# Substitutions in a minibinder against Helicobacteraceae RuvA

The binder covers a surface of RuvA formed by short helices and neighboring loops, where nonpolar side chains lie among serines and arginines. The target, from Helicobacteraceae, is the RuvA subunit of the Holliday junction branch migration complex, and the binder is a 63-residue helical miniprotein. All structures and effects described here come from computational prediction, and none has been measured.

Target sequence: MIVGLIGVVEKISALEVHIEVQGVVYGVQVSMRTAALLEAGQKARLKILQVIKEDAHLLYGFLEEGEKILFERLLKINGVGGRIALAILSSFSPNEFESIIATKEVKRLQQVPGIGKKLADKIMVDLIGFFIQDENRPARNEVFLALESLGFKSAEINQVLKTLKPNLSIEAAIKEALQQLRS

Starting binder sequence: SDPVADLIEDPEERQAYLQREAQKEYERYTRRMRQLANDPDEDPEIRAEAMAVLNIYEASANQ

Structure prediction before any mutation:
């Protein structure tokens, strides 16, 4: 099982990187974001998910372990294949995606090619518990949950959260958000 | 997380650093997506996906 490749980038396409390792060139499927961070001729360390199907052997490549873990989780969702999972990673960073799930921004998921309302709702539901135990979870998610428990709608909360100063404590962020929500 | 950000103790300096890095990534990525979207030799589906990413990023930036 291939779990990593360390070598020289030979060629970069929109969704595929060729990496040479000791004279062997591997084709690795990547997000457009990952492809954009690589340059031909440079040494790279890719984290690999190997997927073996009856008529295909696929290598998916990632620069960060968290991105690989998220991709693996996305593949478990019915209706989410490798192409759609890579499209999600091309559209959002892992942190942005976590916030979208935590703040229930279903319409932002629908902006991803291949994700309609029904699939976006399924992704939202299937992933609702996946990020809860991340101790580095953004304070924004906790502020969102607090305001939602007070009866505000997701759209109102998300609008206000865009205007908050960074690095506020959770308590201070809730206080400032409530001031704006009152008008 | 960004390991350099973890080393910055001043909250205002850390946020300024993170904002600069986010802007650099935004500009780099949108430039690449424009190159893909406008490449006549590229697969039409890839060009459409690049355009979709641009629309997502530019909608966020205009708010």
């Amino acid at each position: 099982m291939i779990v990593g490749l360390i070598g020289v980038v030979e060629k970069i396409s929109a969704l595929e990187v060729h990496i040479e390792v000791q004279g062997v060139v591997y084709g690795v499927q990547v997000s457009m974001r990952t492809a954009a961070l690589l340059e031909a001729g440079q040494k790279a360390r890719l984290k690999i998910l190997q997927v073996i199907k009856e008529d295909a052997h696929l290598l998916y490549g990632f620069l960060e372990e968290g991105e690989k873990i998220l991709f693996e989780r996305l593949l478990k969702i019915n209706g989410v294949g490798g192409r759609i999972a890579l499209a999600i990673l091309s559209s959002f960073s892992p942190n942005e995606f976590e916030s979208i799930i935590a703040t229930k921004e279903v319409k932002r998921l629908q902006q991803v090619p291949g994700i309609g309302k029904k699939l976006a709702d399924k992704i939202m539901v299937d992933l609702i518990g996946f990020f809860i135990q991340d101790e580095n979870r953004p304070a924004r998610n906790e502020v969102f949950l607090a305001l939602e428990s007070l009866g505000f709608k997701s759209a109102e909360i998300n609008q206000v959260l865009k205007t908050l100063k960074p690095n506020l404590s959770i308590e201070a962020a809730i206080k400032e958000a409530l001031q704006q929500l009152r008008s | 997380s960004d390991p350099v950000a973890d080393l910055i103790e001043d909250p205002e300096e850390r946020q300024a650093y993170l904002q600069r890095e986010a802007q650099k990534e935004y500009e780099r990525y949108t430039r690449r997506m424009r190159q893909l979207a406008n490449d006549p030799d590229e697969d039409p589906e890839i060009r459409a996906e690049a355009m979709a990413v641009l629309n997502i990023y530019e909608a966020s930036a205009n708010q």

At the outset, binder helix 2 lies against target A14, M32, R33 and A36, while helix 3 reaches target R83, S90, F92, Q111 and P113. Substitutions are always in the binder. Each design is made from and compared with the parent sequence, the best one up to that point.

1. E25M/V53N changes a helix 2 glutamate that only grazes target R33 and a helix 3 valine that packs against target S90. The predicted stability of the complex is essentially unchanged. M25 rests on target L37 and N53 hydrogen bonds to target S91, while binder Y29 loses contact with target A36. Gains and losses may offset each other, and the starting sequence remains the parent.

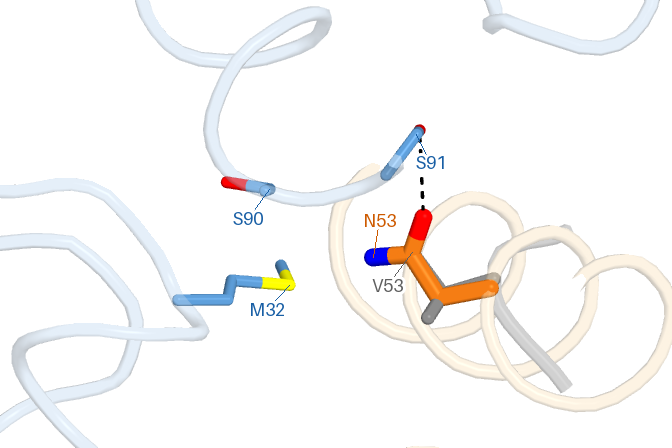
V53N beside target M32, S90 and S91, with the old side chain in gray, the new one in orange and target residues in blue. These views use one predicted model apiece and draw its polar contacts as dashes; the description keeps to bonds found in a majority of the models.

2. E45R/Y57F alters two helix 3 residues: E45, which lies at the edge of contact with target R83, and Y57, which hydrogen bonds to target R33. The pair is predicted to destabilize the complex greatly and is dropped. No reliable binding pose emerges. An arginine near target R83 could be repelled, and phenylalanine lacks the hydroxyl of tyrosine, but the two effects cannot be separated.

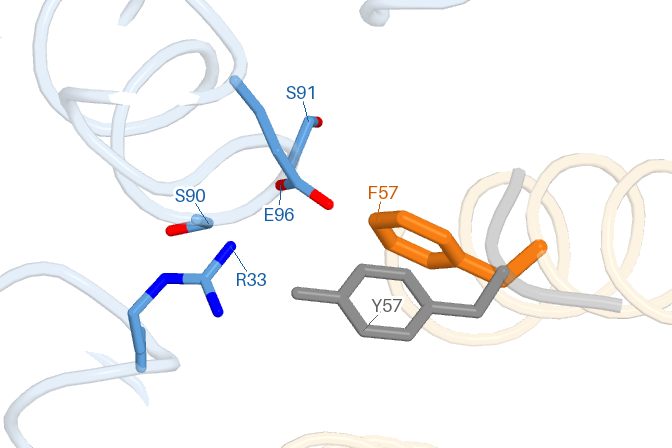
Y57F laid onto the parent's pose, with target R33, S90, S91 and E96.

3. Y29M replaces a helix 2 tyrosine that packs against target M32, R33 and A36 and hydrogen bonds to the backbone of target R33 and S90. This substitution is predicted to stabilize the complex, and the design becomes the parent sequence. M29 gives up the hydrogen bonds and lies along target R33, A36 and L37. Binder R32 gains a hydrogen bond to the backbone of target L38 and a salt bridge to target E39, although binder R28 and Y57 lose their bonds to target A36 and R33, respectively. A flexible, nonpolar side chain may follow this stretch of target helix better than a rigid ring.

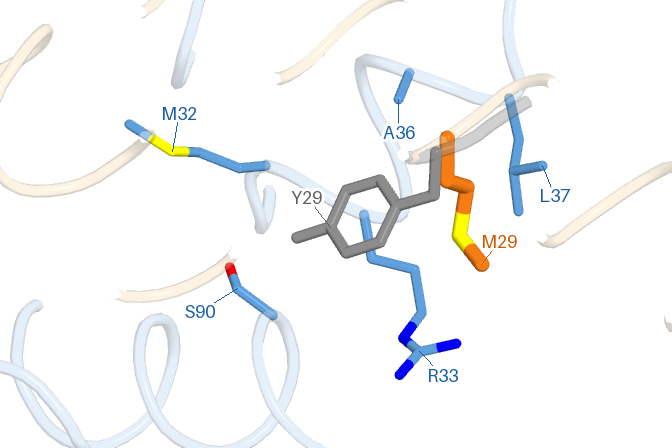
Y29M with target M32, R33, A36, L37 and S90.

4. A22K lengthens a helix 2 residue that has no consistent contact with the target. The prediction is a more stable complex, so K22 joins M29 in the parent sequence. The lysine makes no consistent contact either. Binder R28 now packs against target L37 and bonds to its backbone, while binder M29 loses target A36 and binder R32 loses its bonds to the backbone of target A36 and L38. These changes do not clearly explain the gain, which may be indirect.

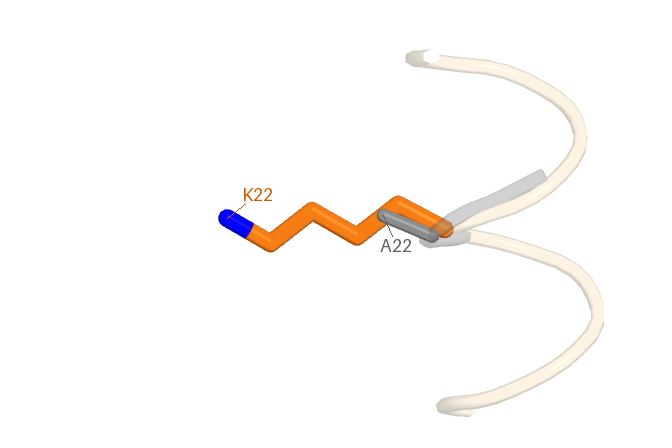
A22K, with no target residue near enough to be drawn.

5. E49F puts an aromatic ring in helix 3, in place of a glutamate that packs against target M32 and P113. It is predicted to destabilize the complex and is not kept. F49 retains both contacts and adds target L15 and A87, but binder I46 loses its hold on target L15 and M32. The ring appears to compete with its neighbor for the same surface. It also removes a negative charge near target R83, with which E49 forms a salt bridge in the starting design.

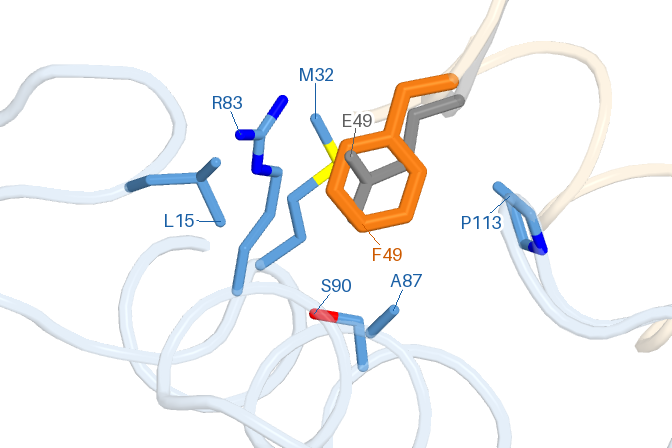
E49F among target L15, M32, R83, A87, S90 and P113.

6. V53N, now on its own, replaces the valine that sits against target S90. The substitution is predicted to be about neutral, and the parent sequence stands. N53 keeps that contact and again hydrogen bonds to target S91, while binder A50 loses contact with target M32. The new bond may only repay the cost of taking a polar amide out of water.

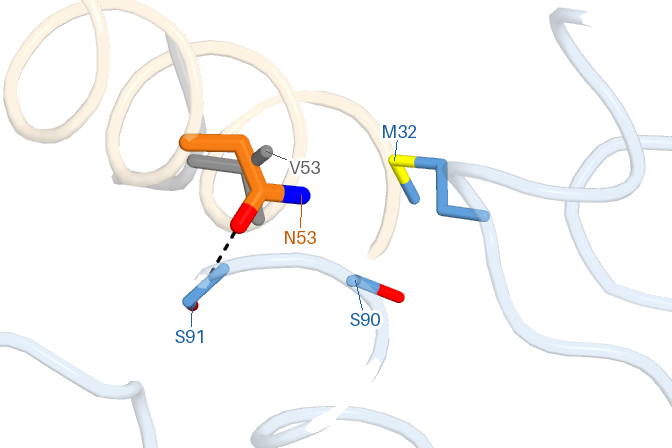
V53N with target M32, S90 and S91.

7. I56V removes one carbon from a helix 3 isoleucine that packs against target S91, F92, Q111 and V112. A less stable complex is predicted, so I56 stays. Valine keeps the other contacts but no longer reaches target V112, which suggests that the full length of isoleucine is needed to fill this site.

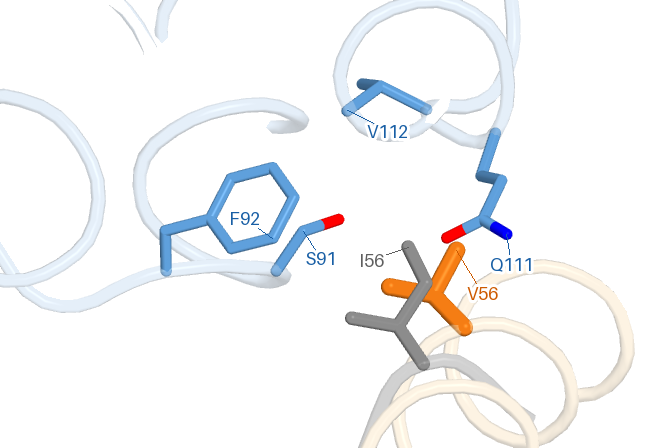
I56V against target S91, F92, Q111 and V112.

8. I46E introduces a charge in helix 3 where isoleucine contacts target A14, L15 and M32. The design is predicted to destabilize the complex severely and is discarded. Its position on the target can no longer be modelled with confidence. The likely reason is that a carboxylate pressed against these nonpolar side chains would lose its water without gaining a polar partner.

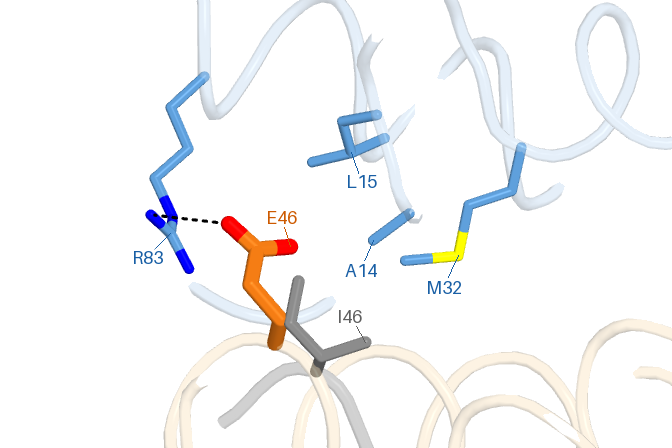
I46E near target A14, L15, M32 and R83.

9. M33Y/E49R changes M33 in helix 2, which packs against target M32, and E49, which touches target M32 and P113. Predicted stability falls sharply, and neither substitution is carried forward. Here too there is no dependable pose. Reversing the charge near target R83 is a plausible cause, but the bulkier residue at binder position 33 may also contribute.

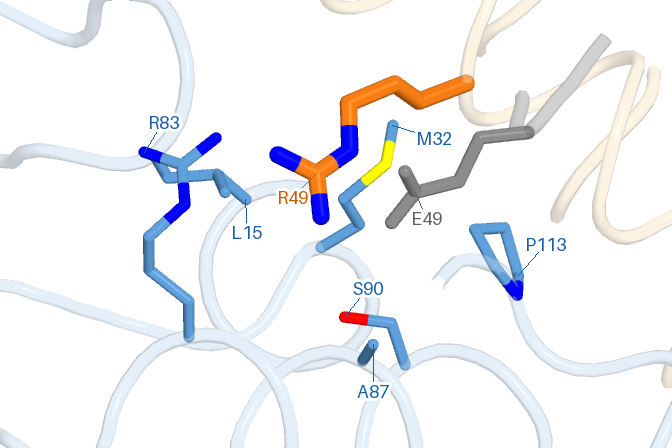
E49R with target L15, M32, R83, A87, S90 and P113.

10. I56L exchanges the isoleucine on target S91, F92, Q111 and V112 for its isomer. Leucine is predicted to destabilize the complex, leaving the parent sequence in place. L56 reaches target F92, Q111 and V112 but loses target S91. Valine and leucine thus each miss a different part of the site, so shape appears to matter here as well as size.

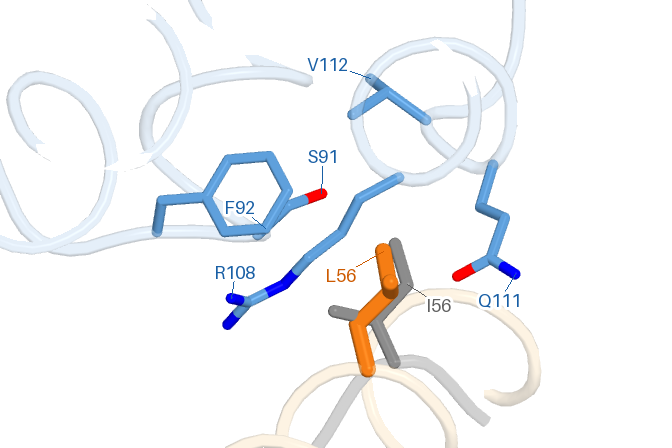
I56L with target S91, F92, R108, Q111 and V112.

11. I46L/A52P alters the isoleucine on target A14, L15 and M32 and a helix 3 alanine that touches target P113. Together they are predicted to cause a large destabilization and are set aside. L46 retains only target L15, while P52 still touches target P113. The binder shifts, and its E25 and R28 come away from target L37. Proline cannot donate a backbone hydrogen bond and may distort helix 3, although the poorer fit of leucine could share the responsibility.

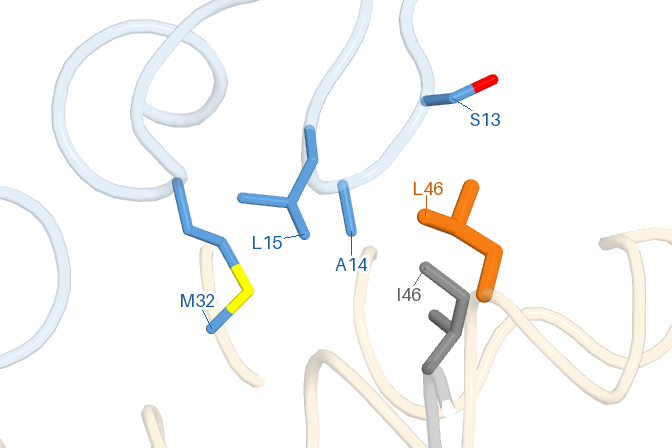
I46L beside target S13, A14, L15 and M32.

12. R28K replaces a helix 2 arginine that packs against target L37, hydrogen bonds to its backbone and forms a salt bridge with target E39. There is no appreciable predicted change in stability, and the parent sequence is retained. K28 preserves the packing and the salt bridge but not the backbone bond, which therefore seems dispensable.

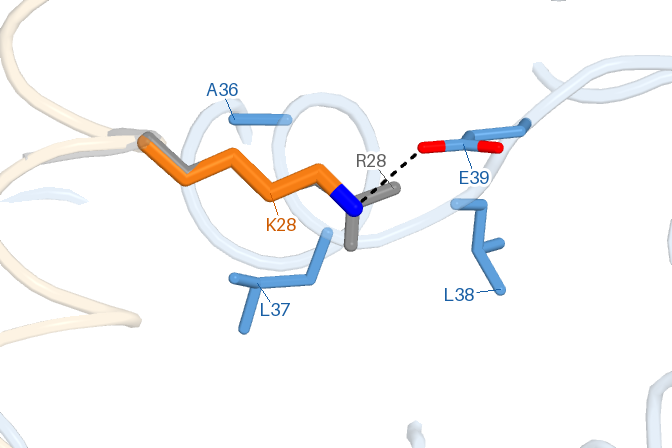
R28K with target A36, L37, L38 and E39.

13. M33Y/Y57L changes the methionine on target M32 and the tyrosine that, in this parent, packs against target S90 and S91 and bonds to the backbone of S90. The combination is predicted to destabilize the complex and is not adopted. Y33 keeps target M32 and bonds to the backbone of target R33 and S90, but L57 only brushes target R33 and S91, and binder I46 loses target L15. The new tyrosine may not make up for the one removed, though neither substitution is isolated. Because Y33 permits a defined pose here, E49R becomes the stronger suspect in design 9.

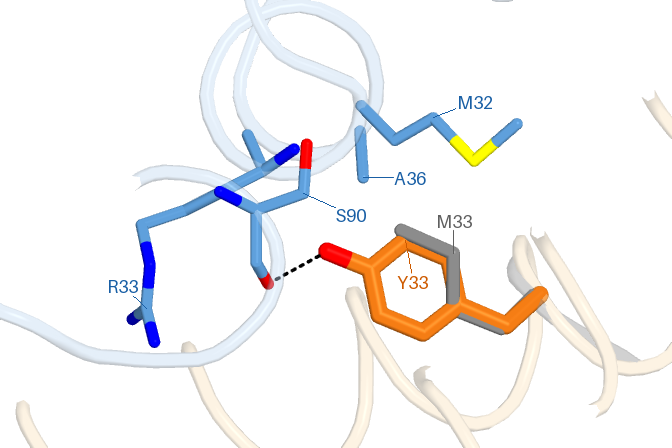
M33Y with target M32, R33, A36 and S90.

14. R28W places a large ring system where arginine engages target L37 and E39. The complex is predicted to be less stable, and the substitution is dropped. W28 packs against target A36 and bonds to its backbone, and the pose moves. Binder E25 and S60 gain polar contacts with target R33 and E96, respectively, but binder E25 and M29 lose target L37 and binder I46 loses target M32. The bulky indole probably pulls the binder away from packing that serves it better.

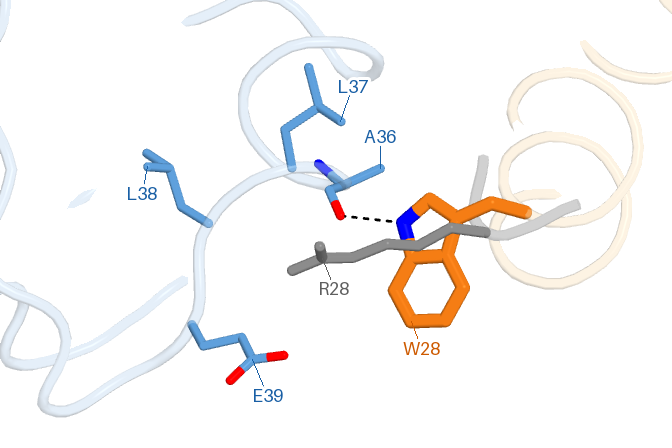
R28W near target A36, L37, L38 and E39.

15. R28L/L36F changes the same arginine, which contacts target L37 and E39, and a helix 2 leucine that touches only target A14. The pair is predicted to stabilize the complex, and both substitutions enter the parent sequence. L28 makes only glancing contact with target A36 and L37, whereas F36 spreads across target I12, S13, A14, M32 and A35. Binder E25 trades target L37 for a salt bridge with target R33, binder M29 regains target A36, and binder I46 loses target L15 and M32. Broader nonpolar burial by the ring is a plausible source of the gain, but neither substitution is tested alone.

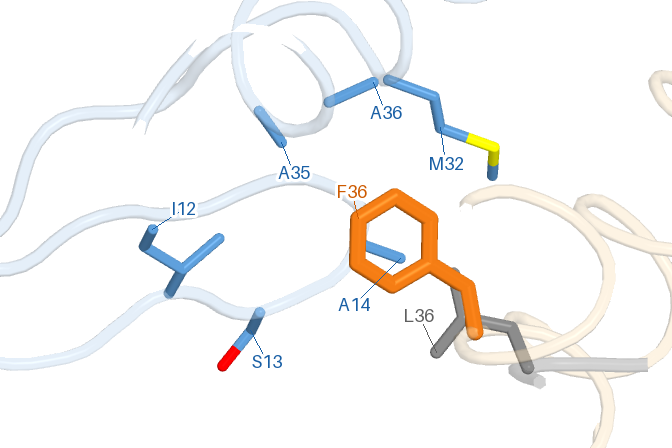
L36F with target I12, S13, A14, M32, A35 and A36.

The best design overall is design 15, which carries A22K/R28L/Y29M/L36F. Its interface is modelled with confidence, and its complex is predicted to be far more stable than the starting one.

Final binder sequence: SDPVADLIEDPEERQAYLQREKQKEYELMTRRMRQFANDPDEDPEIRAEAMAVLNIYEASANQ

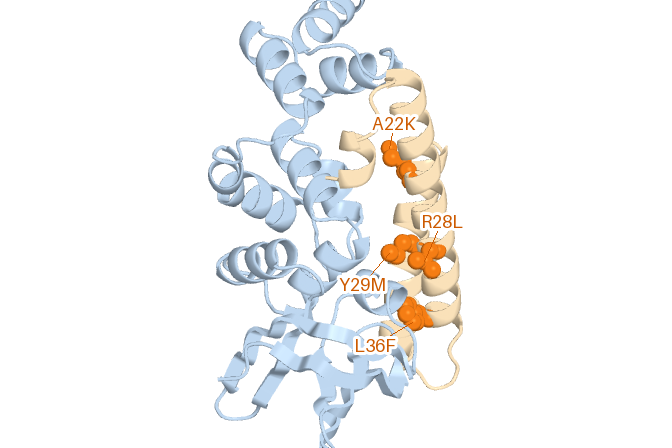
The whole final complex, with the target in pale blue, the binder in pale orange and the side chains that differ from the start as orange spheres.

The predictions favor a binder that surrounds target M32 with well-fitted, mostly nonpolar side chains and places polar groups toward target R33 and R83. On helix 2, the preferred arrangement has a flexible methionine at position 29 along target R33, A36 and L37, another at 33 on target M32, and an aromatic ring at 36, as tested together with L28, over target I12 to A14. Binder R32 bonds to the target backbone and binder E25 pairs with target R33. Lysine is favored over alanine at 22, for no evident reason, and position 28 appears not to require a charge.

On helix 3, the predictions favor isoleucine at 56 against target S91, F92, Q111 and V112, glutamate at 49 beside target R83, and a nonpolar side chain at 46. Position 53 accepts valine or asparagine. Binder Y57 bonds to target R33 and S90 and seems worth keeping, although it is only ever replaced alongside another residue. The predictions argue against a carboxylate at 46, phenylalanine at 49, tryptophan at 28, and valine or leucine at 56. With less certainty, since they appear only in pairs, they also disfavor arginines near target R83 and proline within helix 3.